# Nanobody substitutions against an HTH tetR-type domain-containing protein

The surface covered by this nanobody consists of helices and short connecting loops on an HTH tetR-type domain-containing protein, with acidic side chains beside a hydrophobic patch. All structures and binding effects described here are computed, and however plausible, remain unmeasured.

Target sequence: MPDITTDPAATAPPAPQGRRERKKAATRKAIADAALRLFLERGYDDVGIREIADAADVSTTTLFKHFPVKEALVFDEEDDVEAALLTAVRERPEGQSVPAALREHALRSRLLTADGDPRFAAFLHLVNDTPALRDYHQRMWLRHTAALARVIAEESGLPADDPACTALAHFALEAPRVAQDHDDPRRAVTRAFALLEAGWSALNP

Starting nanobody: QVQLQESGGGLVQPGGSLRLSCAASGTDIRGNGMGWYRQAPGKERELVASITSGGSTNYAESVEGRFTISRDNVKNTLYLQMNSLKPEDTAMYYCRDSWWDSWGQGTQVTVSS

Numbering runs sequentially along each chain, without an antibody scheme. At the start, binder W99 in CDR3 lies against target V47, G48, I49, I52, K70 and L73, and forms a backbone-to-backbone hydrogen bond with I49. Binder W100 covers target I49 and F64, CDR2 meets target D45, and R30 in CDR1 sits near the like-charged target R139.

Every substitution is in the binder. Each candidate is built on and compared with the best design so far, and is carried forward only if it ranks higher.

## 1. S98V

Binder S98 in CDR3 only grazes target D45 and G48. With valine here, predicted affinity rises, and S98V is carried forward.

The valine rests against target D46, probably filling space that serine leaves open. Binder R30 also no longer sits near target R139, which may relieve repulsion, while W99 loses its contact with target V47.

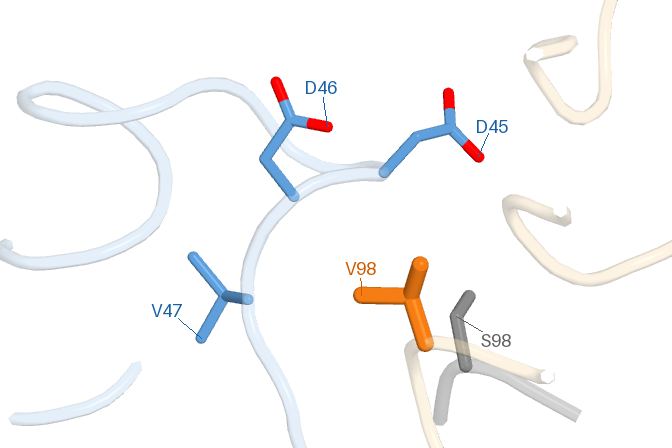
S98V beside target D45, D46 and V47, with the old side chain gray, the new one orange and target residues blue. Only one of the repeated predictions is pictured each time, with dashes for its possible hydrogen bonds; the text counts only contacts that most of the models share.

## 2. T52I

Binder T52 in CDR2 lies against target D45. Isoleucine is predicted to bind worse.

It touches the same residue, so the contacts do not explain the loss. A small polar side chain may simply be a better neighbor for a carboxylate.

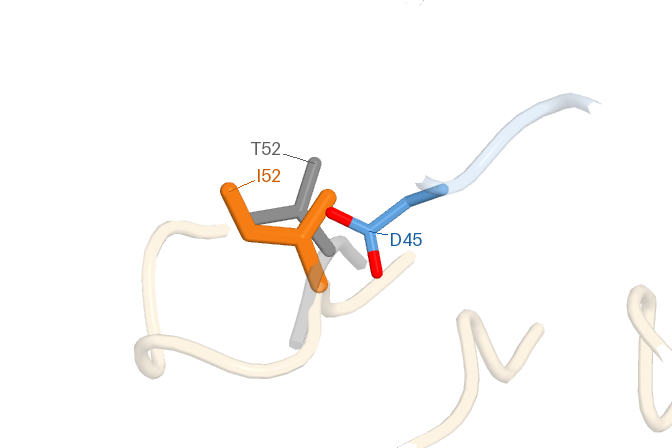
T52I beside target D45.

## 3. G54S+V98I

Binder G54 in CDR2 brushes target P131, and V98 rests on target D46. The pair is predicted to diminish binding.

Serine makes fuller contact with P131 and isoleucine stays on D46, so no loss is evident. Reduced loop flexibility or extra bulk could be responsible, but the substitutions cannot be separated.

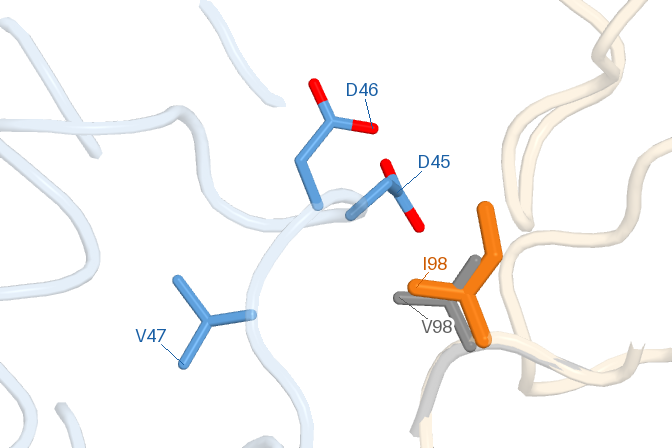
V98I near target D45, D46 and V47.

## 4. S53E+V98T

Binder S53 in CDR2 hydrogen-bonds to target D45 through both backbone and side chain, while V98 contacts target D46. Predicted affinity falls sharply.

The candidate cannot be placed reliably on the target. Glutamate beside D45 would bring negative charges together, a plausible cause, although the threonine may contribute.

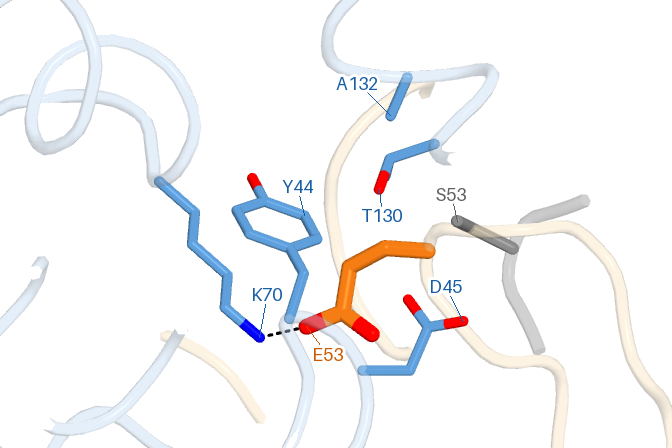
S53E with target Y44, D45, K70, T130 and A132.

## 5. S53N+V98R

These substitutions replace the serine bonded to target D45 and the valine against target D46. In the calculations, the candidate scores below the best design so far.

Asparagine keeps the backbone bond to D45 but loses the side-chain bond, instead touching target A132 and hydrogen-bonding to its backbone. Arginine forms a salt bridge with D46. The new interactions apparently fail to repay the loss of the serine hydroxyl, the valine packing, or both.

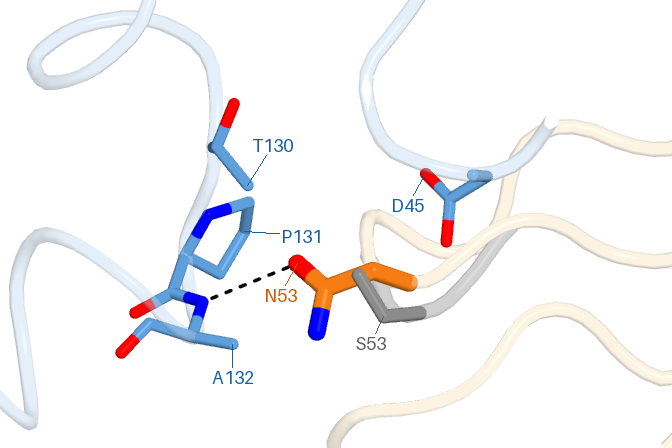
S53N among target D45, T130, P131 and A132.

## 6. S56T

Binder S56 in CDR2 has no persistent contact with the target. Threonine is predicted to be neutral, and the serine stays.

The new side chain also makes no lasting contact, which probably explains why an added methyl group matters so little.

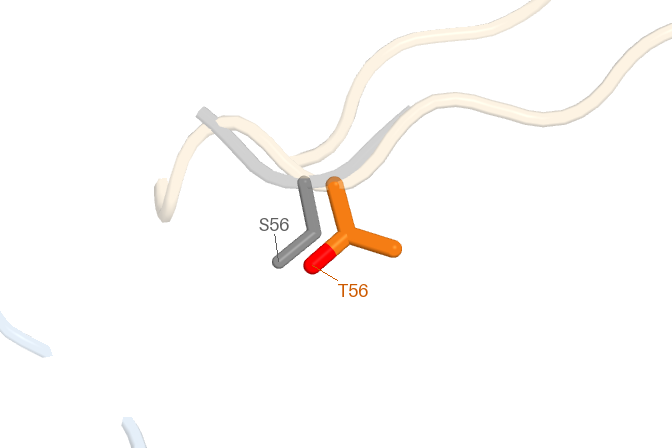
S56T, with no target residue close enough to draw.

## 7. G31Y+N32R

In CDR1, binder G31 has no stable target contact and N32 only skims target D45. Together the substitutions are predicted to boost binding, and both join S98V in the best design so far.

The tyrosine lies across target P131, A132 and D135 and hydrogen-bonds to D135. The arginine forms a salt bridge with target E71, and another appears between binder D101 and target R50. The gain probably reflects a broader interface with complementary charges, though this candidate cannot apportion the credit.

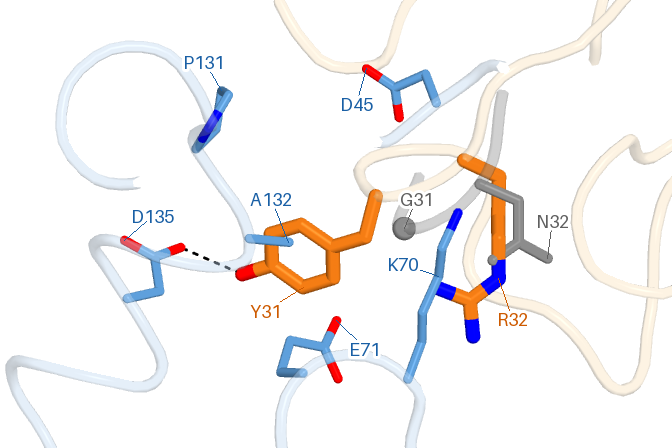
G31Y+N32R with target D45, K70, E71, P131, A132 and D135.

## 8. Y31R+V98A

Binder Y31 covers target P131, A132 and D135, and V98 leans on target D46. This combination is predicted to be deleterious.

Binder R31 takes over the salt bridge to target E71 as R32 loses it, and comes close to the positive target R139. Alanine makes only glancing contact with target D45, V47 and G48. Both positions give up packing, so either could account for the decline.

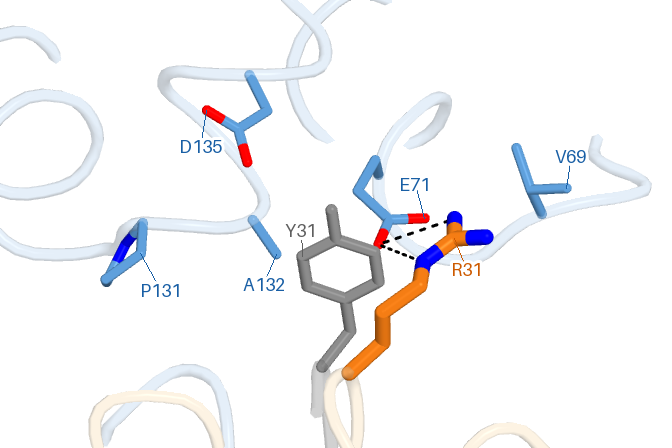
Y31R with target V69, E71, P131, A132 and D135.

## 9. G33T+V98S

Binder G33 in CDR1 forms a backbone hydrogen bond to target D45, and V98 touches target D46. The candidate is predicted to bind far worse.

No dependable binding geometry emerges. Serine at 98 reverses an earlier gain, yet the starting design had a defined interface with it. This suggests that threonine crowds the close approach to D45, although its effect is not isolated.

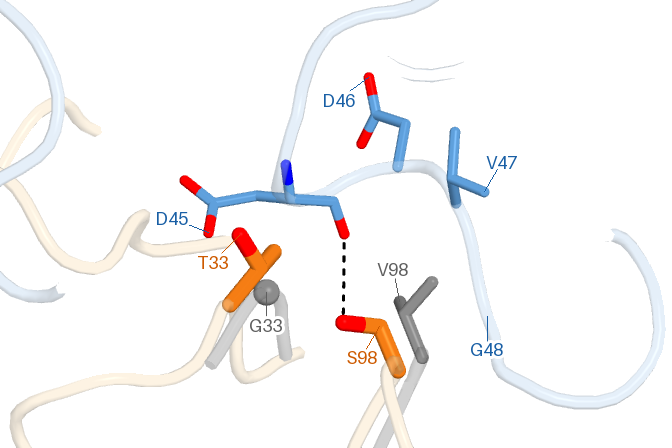
G33T+V98S near target D45, D46, V47 and G48.

## 10. S53E

Here the only residue replaced is binder S53, with its backbone and side-chain hydrogen bonds to target D45. The result is a large fall in predicted affinity.

The binder's placement becomes uncertain, as in candidate 4, so glutamate alone is enough to disrupt the modelled complex. Its length and negative charge both seem ill suited to a position directly against an aspartate.

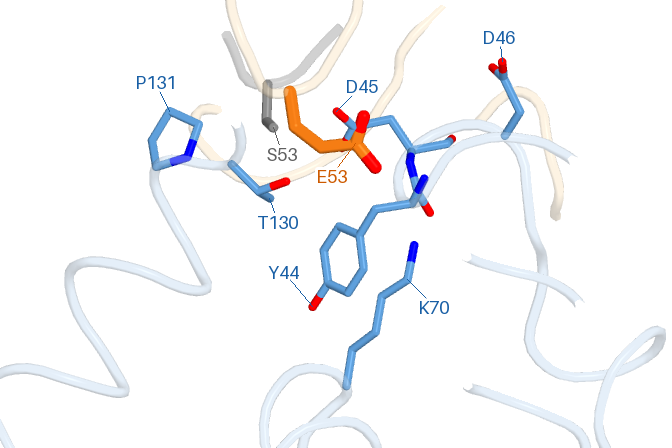
S53E laid onto the earlier design's pose, with target Y44, D45, D46, K70, T130 and P131.

## 11. G33D+D101L

Binder G33 bonds through its backbone to target D45, and D101 in CDR3 pairs with target R50. Predicted affinity falls with these substitutions.

The nanobody adopts a different pose, in which the new aspartate lies against target K70 in a salt bridge and the leucine meets target F64. Both pairings are chemically reasonable, but they seem not to compensate for the arrangement they replace.

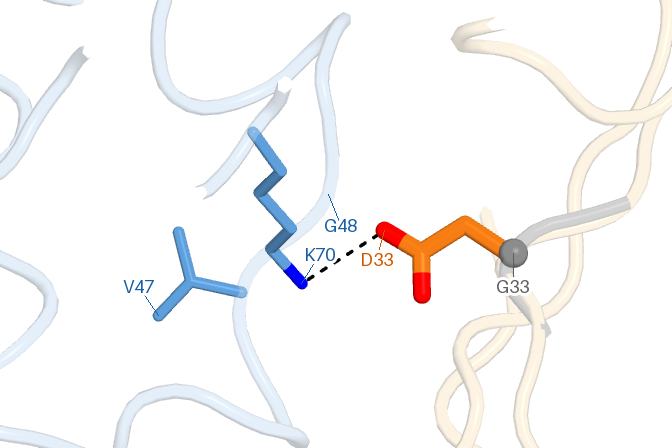
G33D with target V47, G48 and K70, showing the old binder laid onto the new pose.

## 12. S53T

Binder S53 offers its backbone and hydroxyl to target D45, and threonine adds a methyl group to that side chain. The change is predicted to diminish binding.

The hydrogen bonds survive and threonine adds packing against D45, but binder Y31 loses contact with target P131. The extra bulk may shift the neighboring CDR1 loop, suggesting that size matters here as well as hydrogen bonding.

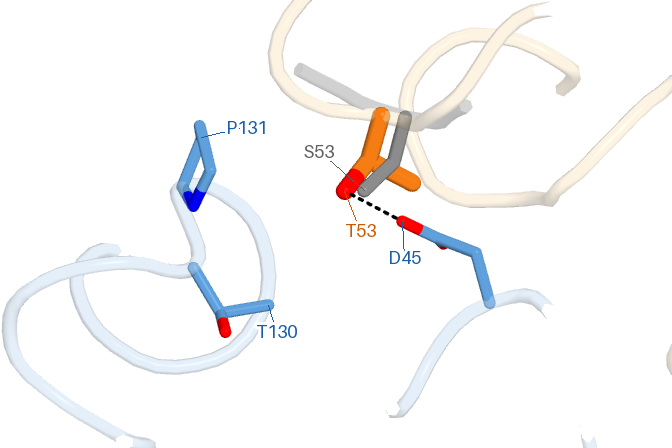
S53T near target D45, T130 and P131.

## 13. G54R+V98P

Binder G54 lightly touches target D45 and P131, while V98 sits against target D46. The computed result scores far below the best design so far.

There is no trustworthy complex to inspect. Arginine may be too large for the CDR2 turn, and proline could distort the backbone just before binder W99. Neither explanation is tested separately.

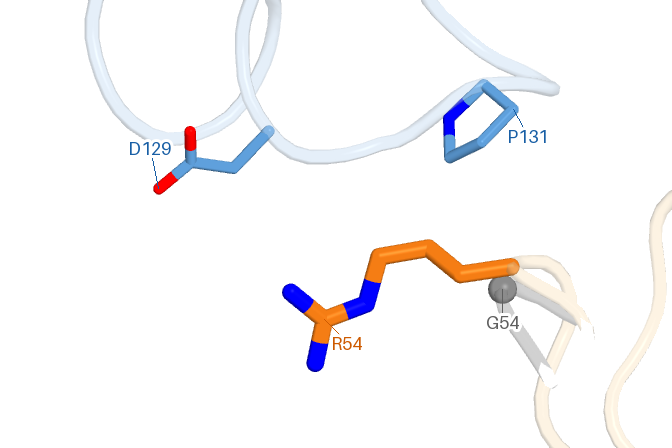
G54R near target D129 and P131.

## 14. Y31P+V98T

These substitutions remove the tyrosine spanning target P131, A132 and D135 and the valine on target D46. The candidate is predicted to bind worse.

Threonine keeps the D46 contact, but proline makes no lasting contact, and binder R32 loses its bridge to target E71. The visible losses point to CDR1, although a cost from threonine cannot be excluded.

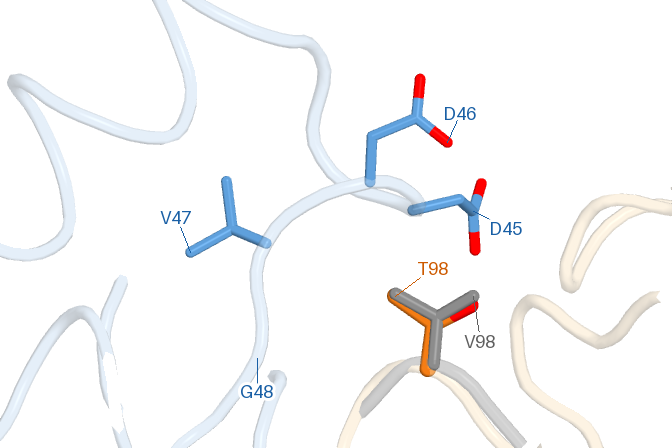
V98T with target D45, D46, V47 and G48.

## 15. Y31F+D101Y

Binder Y31 hydrogen-bonds to target D135 as well as covering that region, and D101 forms a salt bridge with target R50. Replacing both is predicted to be strongly deleterious.

The model finds no convincing placement. Phenylalanine lacks the hydroxyl and tyrosine lacks the negative charge, so polar anchors in separate loops are removed together. Their individual importance remains unresolved.

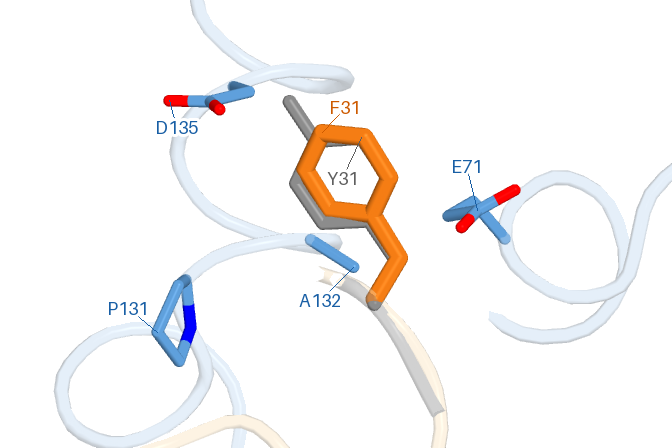
Y31F laid onto the earlier design's pose, with target E71, P131, A132 and D135.

## 16. Y31R

Binder Y31, which lies on target P131 and A132 and bonds to D135, is replaced on its own. Predicted affinity falls.

The arginine loses those contacts and approaches target R139. Lost ring packing, the missing hydrogen bond and charge repulsion are all likely contributors. This substitution could also explain the decline in candidate 8.

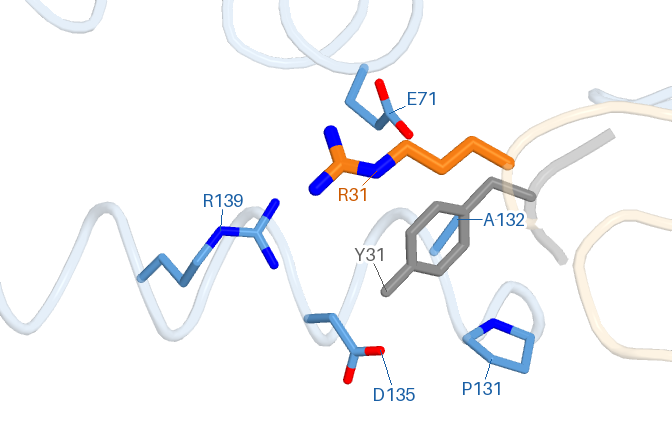
Y31R with target E71, P131, A132, D135 and R139.

## The resulting design and what the target wants

The best design overall is candidate 7, carrying G31Y+N32R+S98V. It is predicted to bind far better than the starting nanobody, with moderate confidence in the modelled interface.

Final sequence: QVQLQESGGGLVQPGGSLRLSCAASGTDIRYRGMGWYRQAPGKERELVASITSGGSTNYAESVEGRFTISRDNVKNTLYLQMNSLKPEDTAMYYCRDVWWDSWGQGTQVTVSS

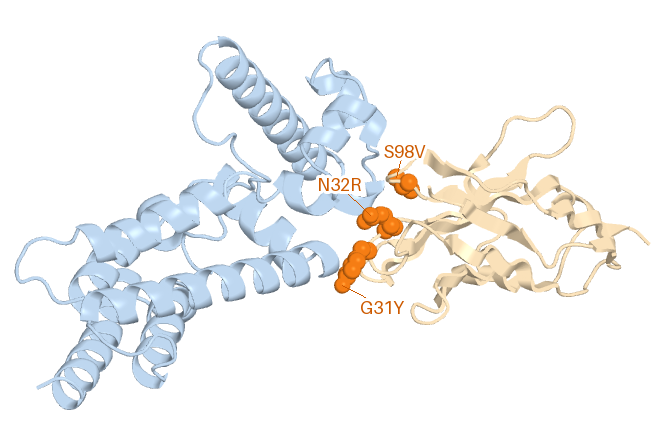
The whole final complex, with the target pale blue, the binder pale orange and side chains that differ from the start as orange spheres.

The predictions favor a hydrophobic CDR3 core bordered by matched polar groups. Binder W99 and W100 cover the patch around target I49, F64 and L73 from start to finish, though neither is tested by substitution. Beside them, valine at binder position 98 is preferred to serine against target D46. Other replacements there appear only in pairs, and none of those pairs ranks higher.

Around target D45, the predictions favor small binder residues: G33 for its backbone bond, T52 for packing and S53 for its compact hydroxyl. Further out, they favor a tyrosine at 31 reaching target P131, A132 and D135, a positive R32 facing target E71, and a negative D101 facing target R50, although the two salt bridges are never tested alone. Binder position 56 tolerates threonine without predicted benefit.

The clearest things to avoid are glutamate at binder position 53, added bulk at 52 or 53, and arginine at 31 near target R139. Replacing the glycines at 33 and 54 also looks risky, on the weaker evidence of paired substitutions.